# Design review: a minibinder against GfsR

The target is GfsR, a probable helix-turn-helix transcriptional regulator from Streptomyces halstedii.

Target sequence: MHGAAVTPPSTVSPTPVPTQSAPLSVALVSHRCPDPCEVTGFHSRRVHEPCEIRPSDDVVLFYGPRMGQELRRFSTEANGGLPPFAVLATCLDWDDVCLALDSGAIGYLLEIEDPDLLAAALHCISHGHTILAPQIAEHARVTSCPGGALRQTAAVARPDTSGSATGRTGDSSPSLALSPQEREIMTRLASGLSVREIAVEMRLAEKTVRNYLSHIYGKLGVRSRSQALLRWLGHPGGETAHH

Starting binder, 64 residues: SPSSYGIFEAYYAKDDGEVEKYIKIAEKSPDPLTSLHLLYFFLSMSGKFPELKDKVKKKIKELQ

This is the structural model for those sequences.
């Protein structure tokens, strides 16, 4: 068995000898606000158009209120090969969160005053990790409850070919409605893995992972990957005992 | 596998012992610098372990 054992590290460098890290190169997209990286010591460069982004940039940071539409514009005009996109929002706007994540952002942060915290987040994002501020998960949990009879009754016991639990025992959380394979996909997505990395790790085709995500969206009552991720983060590890 | 799996759970850590376990996991990972940054992020967001957060910050500085 030559085993599709996926042992490459998360980094893209084929020979990652730990060396003195260079400062992150941040391409900053912002219409109004001061460069947030001036307080962190990042080497930031303000850009206005996608063509100004360089291959040497580590992250593209969209800073300000409702930057999701600008991020979508950049994503649409680029045909791949750009650094990771992230938003540092100055206010919480749920349509903006969804738009940014649907447009390919892997980071969505609320305004961060601690420069060490911002540096840590941007470092992780530059390595392809998905980072969402936990306040986003808390807000999704609060705002999704008011009309949530469907979500509260979404747990359906299914005979599964993999022998999953048939719980009706008050475990009616959205995560319980998912099959074991679907939960494995959501766990990895929430840990920051891309669809490609999930596919490699689970030994599936990327198309198969996307099909699983489509089914997950239906089961969770959501229409997008960003909404599914927000729902999953709002029900972490069963601290509410799955309701 | 990437260290991010165990480190994400640091946000929900219940006591210092769990956080110390995640610190050791991060240090032994294939990319300790990134893993420690992830740990620092989630400890900062939880707000529950300020002294261990500072310990992680020191370890990040030692690697840079």

The site centres on a largely hydrophobic target surface formed by L109, L117, A120, A121, C124 and I131, bordered by D116, H123, H129 and P134. The binder lays helix 3 across it, while helix 1 reaches target P134 and L233, and K57 of helix 4 forms a salt bridge with target D116.

All structures and outcomes here are computed predictions, untested by experiment. Each mutant is built on and compared with the incumbent, the best design so far.

## The binder's loops and helices 1 and 3

The first mutant combines G to S at position 6, P to I at position 30 and S to G at position 44. Binder G6 and P30 sit in loops without steady target contact, while S44 in helix 3 rests against target L117. Predicted binding improves greatly, and this mutant becomes the incumbent.

The pose shifts, and binder I30 lies against target E197 and V200. Binder S6 only grazes target A190 and S191, as G44 does target L117. The new hydrophobic contact with V200 is a plausible contributor, but the three substitutions share the credit.

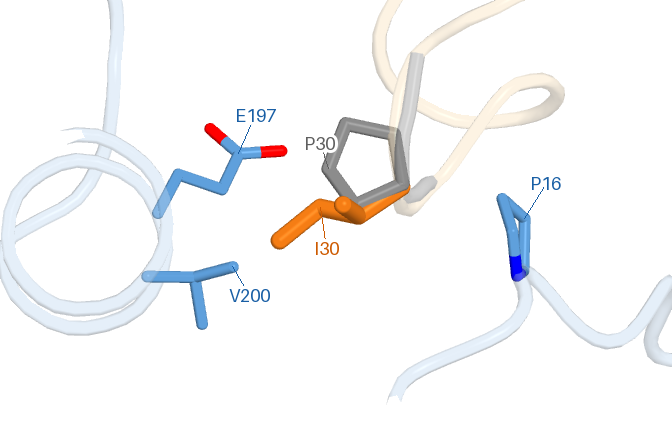
P to I at position 30 near target P16, E197 and V200, with the old binder overlaid on the new pose, the old side chain gray, the new one orange and target residues blue. Dashes in these pictures mark polar contacts in a single prediction; only those that persist from model to model count as bonds in the text.

Next come I to Y at position 7 in helix 1 and F to Y at position 42 in helix 3, where the old residues touch target S191 and P134 respectively. With both, the binder is expected to bind more tightly, and both carry forward.

In a shifted pose, binder Y42 hydrogen-bonds to the backbone of target L132, Y7 has no steady partner, and T34 loses its contacts with target H123. The gain may come from the Y42 hydroxyl, which adds a polar anchor to an existing ring, although neither substitution is tested alone.

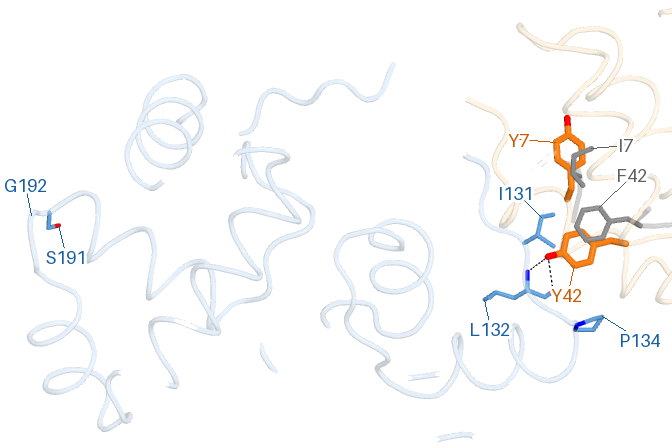
F to Y at position 42 and I to Y at position 7, with target I131, L132, P134, S191 and G192.

## Around the binder's N-terminus

One mutant pairs E to F at position 9 in helix 1 with I to E at position 25 in helix 2. Binder E9 forms a salt bridge with target R141, and I25 has no steady contact. The complex is predicted to form about as readily, so the incumbent stays.

Binder F9 meets target L233, G237 and G238, E25 stays off the interface, and a pose shift brings the binder's N-terminus onto target T130. These gains may merely offset the loss of two salt bridges, that of E9 and that between binder K53 and target D114.

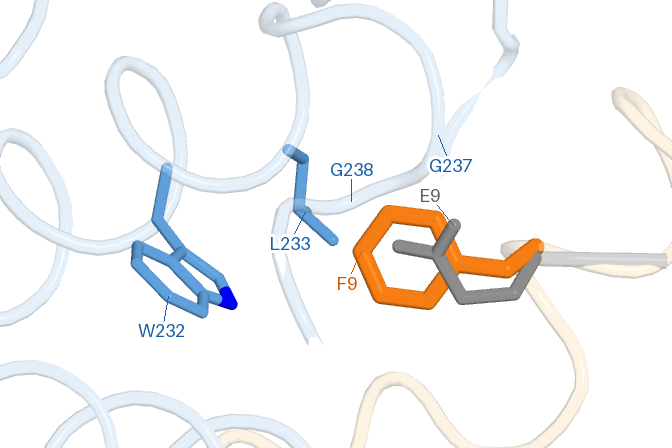
E to F at position 9 near target W232, L233, G237 and G238, with the old binder overlaid on the new pose.

S to L at position 4 replaces a loop residue that brushes target T130. If we introduce it, we expect steady binding, and the incumbent is retained. The pose shifts, binder L4 rests on target H129, and the binder's tip reaches target E239 and A241. Contacts between chain ends that are probably flexible may be worth little.

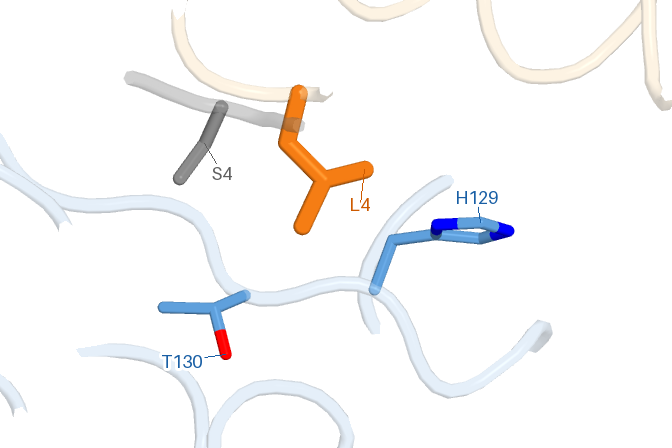
S to L at position 4 near target H129 and T130, with the old binder overlaid on the new pose.

S to L at position 3 changes a loop residue with no steady partner. The predicted verdict is inconsequential, and the substitution is dropped. In the shifted pose, the backbone of binder L3 hydrogen-bonds to target R188 and binder Y5 reaches target L193 and E201, while binder F8 leaves target A137. The leucine side chain itself seems to find nothing to bury against.

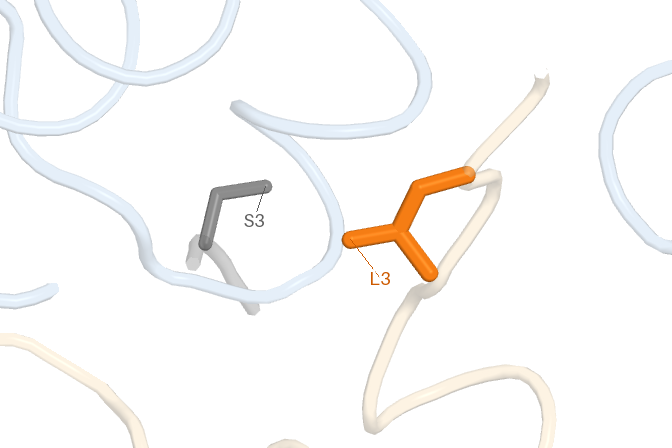
S to L at position 3, with the old binder overlaid on the new pose and no target residue close enough to draw.

## Helix 3 and the centre of the site

L to N at position 38 puts a small polar amide where leucine contacts target C124 and I131. In the model, this makes the binder bind the target better, and the mutant becomes the incumbent.

Binder N38 keeps the C124 contact and hydrogen-bonds to target H129 and the backbone of target S191. The pose shifts, bringing binder T34 against target H123 and H127 but also binder D31 near the like-charged target E197. This edge of the hydrophobic patch offers polar partners that leucine cannot use, which may explain the preference.

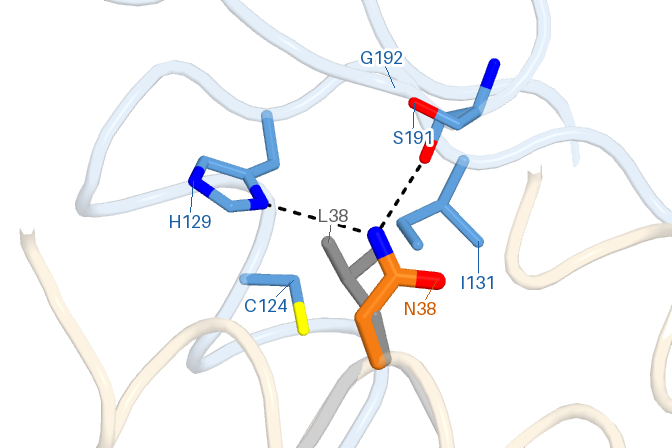
L to N at position 38 among target C124, H129, I131, S191 and G192, with the old binder overlaid on the new pose.

F to Y at position 41 adds a hydroxyl to a ring nestled among target L109, I112, L117, A121 and I131. Predicted binding is essentially unchanged, and F41 stays. Binder Y41 keeps the last three partners but loses L109 and I112, and the hydrogen bond to target S191 passes from binder N38 to S4. The greasy pocket apparently tolerates a hydroxyl without rewarding it.

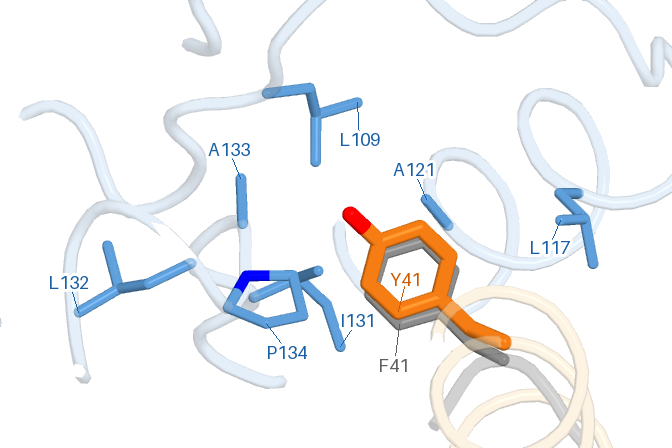
F to Y at position 41, with target L109, L117, A121 and I131 through P134.

Another mutant carries K to E at position 21, Y to F at position 40 and E to K at position 51. Binder Y40 lies against target D116, L117 and A120, while K21 in helix 2 and E51 in helix 4 lack steady contacts. The binder is expected to bind just as tightly, so the incumbent stands.

Binder F40 keeps the same partners, and the reversed charges remain off the interface. Elsewhere the binder's N-terminus gains contacts while its F8, L33 and N38 lose some, so opposing effects may cancel.

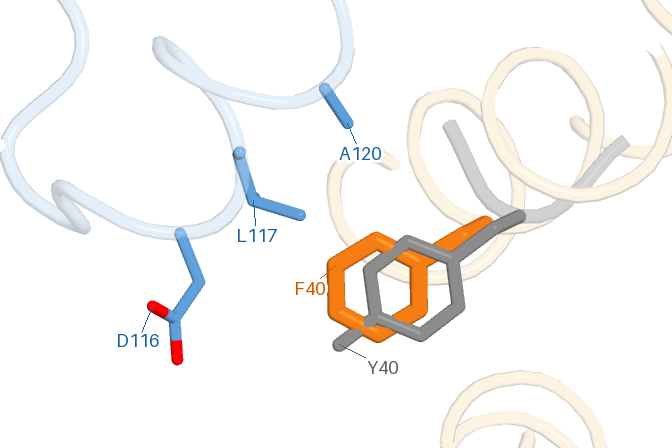
Y to F at position 40, with target D116, L117 and A120.

S to M at position 4 comes with Y to K at position 40. Binder S4 skims target T187, and Y40 covers target D116, L117 and A120. The modelled complex forms about as readily, and neither substitution is kept.

Binder K40 trades the ring's packing for a salt bridge with target D116. As the pose shifts, binder M4 reaches target H129, R196 and E197, and binder I30 leaves E197. The exchanges appear roughly even.

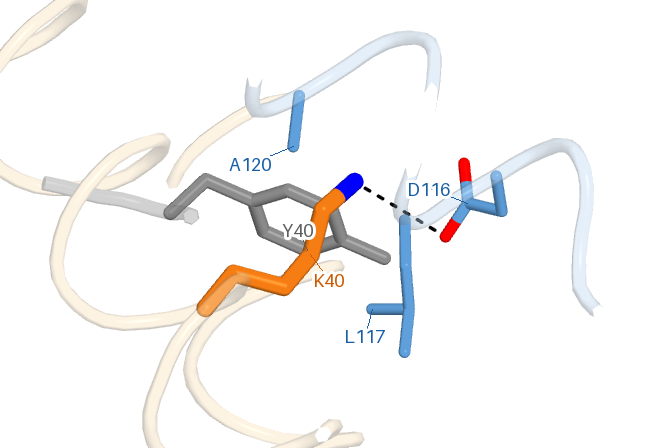
Y to K at position 40, with target D116, L117 and A120.

## Helix 1 and its leading loop

This mutant makes Y to Q at position 5, Y to K at position 11 and Y to W at position 12. In that order, the tyrosines graze target S191, lean on target P134 and hydrogen-bond to target R141. With all three introduced, we expect steady binding, and the incumbent remains.

The pose shifts: binder Q5 pairs backbones with target E138, K11 hydrogen-bonds to target S191, and W12 has no steady contact. Binder F8 leaves target P134 and A137. This flank seems able to adopt different arrangements of similar worth.

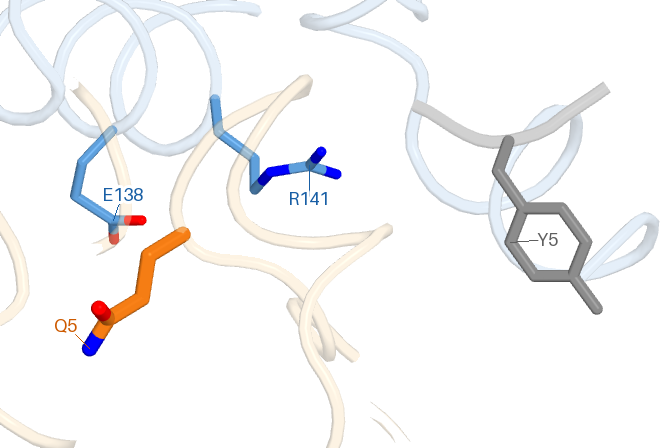
Y to Q at position 5 near target E138 and R141, with the old binder overlaid on the new pose.

## The sides of helix 3

Y to F at position 40, now alone, removes the hydroxyl from the ring facing target D116, L117 and A120. It is predicted to make the binder bind slightly better, and this mutant becomes the incumbent.

The ring keeps its partners, and binder Y7 gains contact with target S191. The hydroxyl appears dispensable, though the contacts do not clearly explain the gain. So small a benefit could have been masked earlier by the accompanying charge reversals.

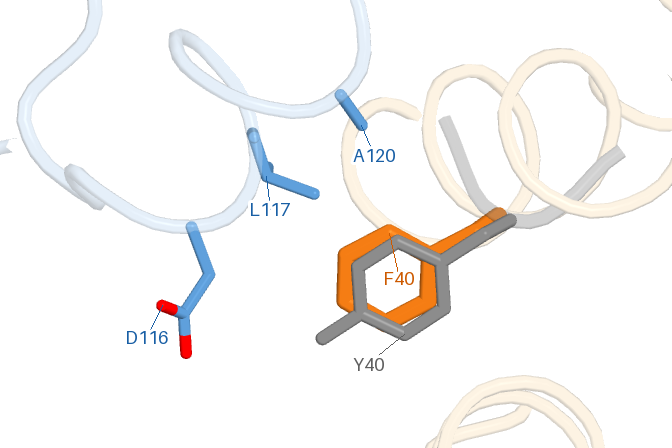
Y to F at position 40 beside target D116, L117 and A120.

L to F at position 36 is paired with N to M at position 38. Binder L36 has no steady contact, and in this incumbent N38 touches only target C124, without its earlier hydrogen bonds. Predicted binding is reduced, and the pair is set aside.

Binder F36 remains off the interface, M38 contacts target C124 and H129, and the shifted pose costs binder contacts with target S191 and P134. As with leucine, a larger nonpolar residue may suit position 38 less well than asparagine, but F36 could also disturb the binder's own packing.

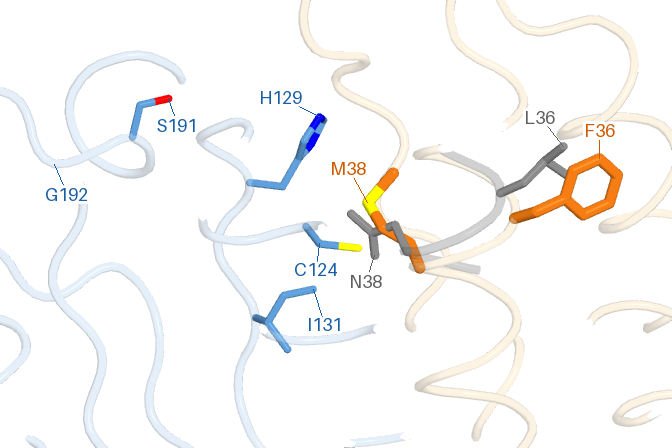
N to M at position 38 and L to F at position 36, with target C124, H129, I131, S191 and G192.

## The rim of the interface

Y to N at position 7 accompanies I to K at position 30. Binder Y7 rests on target S191, and I30 on target V200. With these substitutions the binder is expected to bind less tightly, so the incumbent holds.

In a shifted pose, binder N7 hydrogen-bonds to the backbone of target T130 and touches target L233. Binder K30 meets target P8 instead of V200, and binder F8 leaves target P134. Losing the hydrophobic contact at position 30 is a plausible cause, though position 7 may contribute.

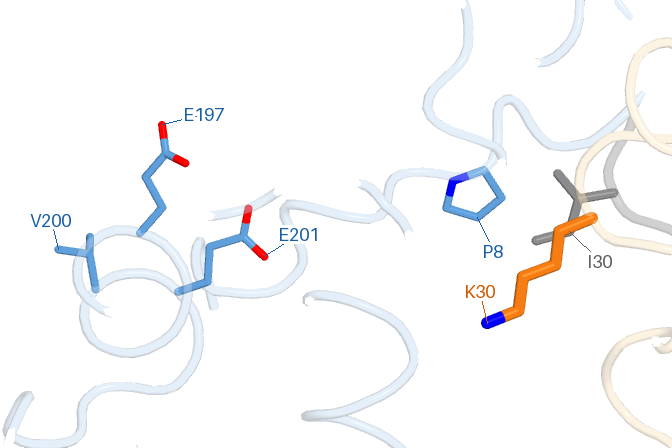
I to K at position 30, with target P8, E197, V200 and E201.

D to Q at position 31 and Q to T at position 64 both fall in loops. Binder D31 sits near the negative charge of target E197, and Q64 has no steady partner. The complex is predicted to form about as readily, and neither carries forward. Binder Q31 settles against target E197, and T64 touches target S21. Relieving the like-charge pairing brings no evident gain, perhaps because solvent already screens it.

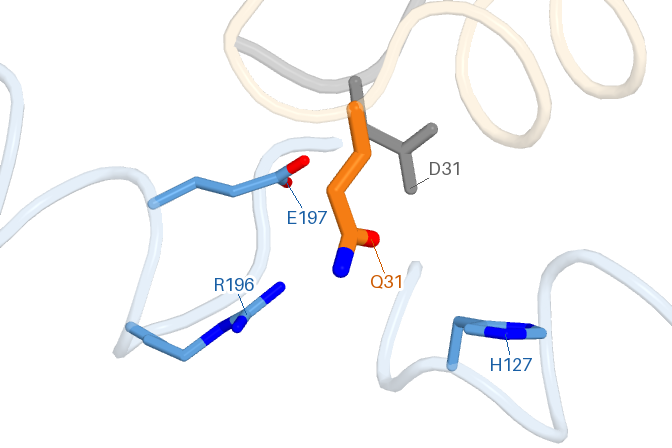
D to Q at position 31, with target H127, R196 and E197.

F to V at position 8 comes with T to S at position 34. Binder F8 in helix 1 contacts target P134, A137 and L233. Binder T34 in helix 3 hydrogen-bonds to target H123 and fits against it and target C124, H127 and H129. If we introduce both, we expect looser binding, and the incumbent stays.

Binder V8 scarcely reaches target W232 and L233, and S34 retains only target H129. Both smaller side chains give up packing, which probably explains the loss, although their shares cannot be separated.

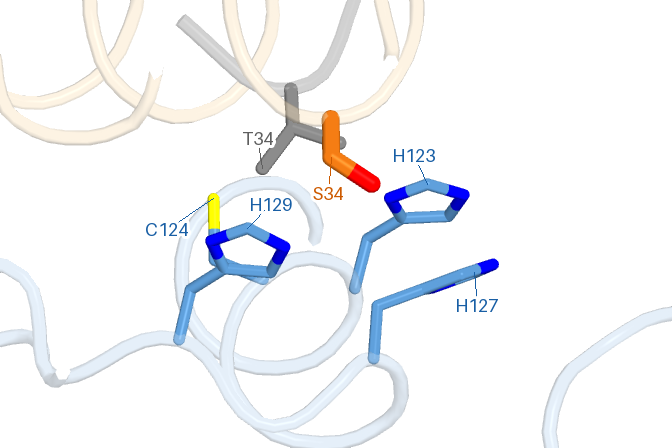
T to S at position 34, with target H123, C124, H127 and H129.

## The whole interface

The best design is the incumbent produced by Y to F at position 40, and it is predicted to bind far better than the start, with a confidently modelled interface. It carries S6, Y7, I30, N38, F40, Y42 and G44.

Final sequence: SPSSYSYFEAYYAKDDGEVEKYIKIAEKSIDPLTSLHNLFFYLGMSGKFPELKDKVKKKIKELQ

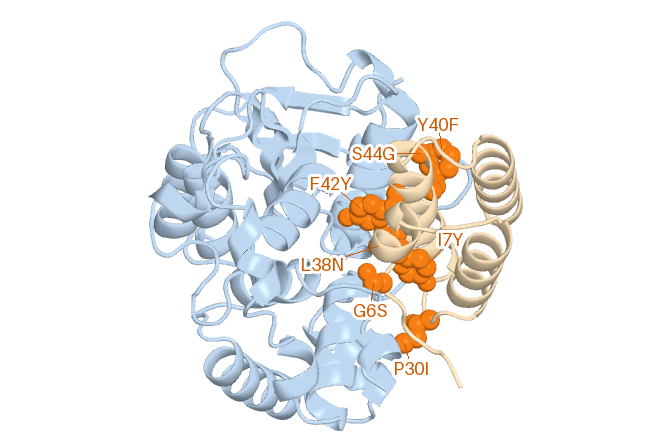
The whole final complex, with the target pale blue, the binder pale orange and side chains that differ from the start as orange spheres.

The predictions favor an interface carried by binder helix 3. They place an aromatic ring at position 41 in the pocket around target L117, A121 and I131, and narrowly prefer phenylalanine to tyrosine at 40. At the polar margins they favor asparagine over leucine at 38. With less certainty, because the substitutions come in groups, they favor tyrosine at 42 for the target L132 backbone, threonine at 34 among the target histidines, a large hydrophobic ring at 8 and a nonpolar residue at 30 facing target V200. Binder K53 and K57 pair with target D114 and D116, though neither lysine is varied.

The combinations to avoid, by these predictions, are shrinking positions 8 and 34, putting asparagine at 7 with lysine at 30, and putting phenylalanine at 36 with methionine at 38. Extra contacts at the binder's N-terminal tip and charge changes away from the interface bring no evident gain in predicted binding.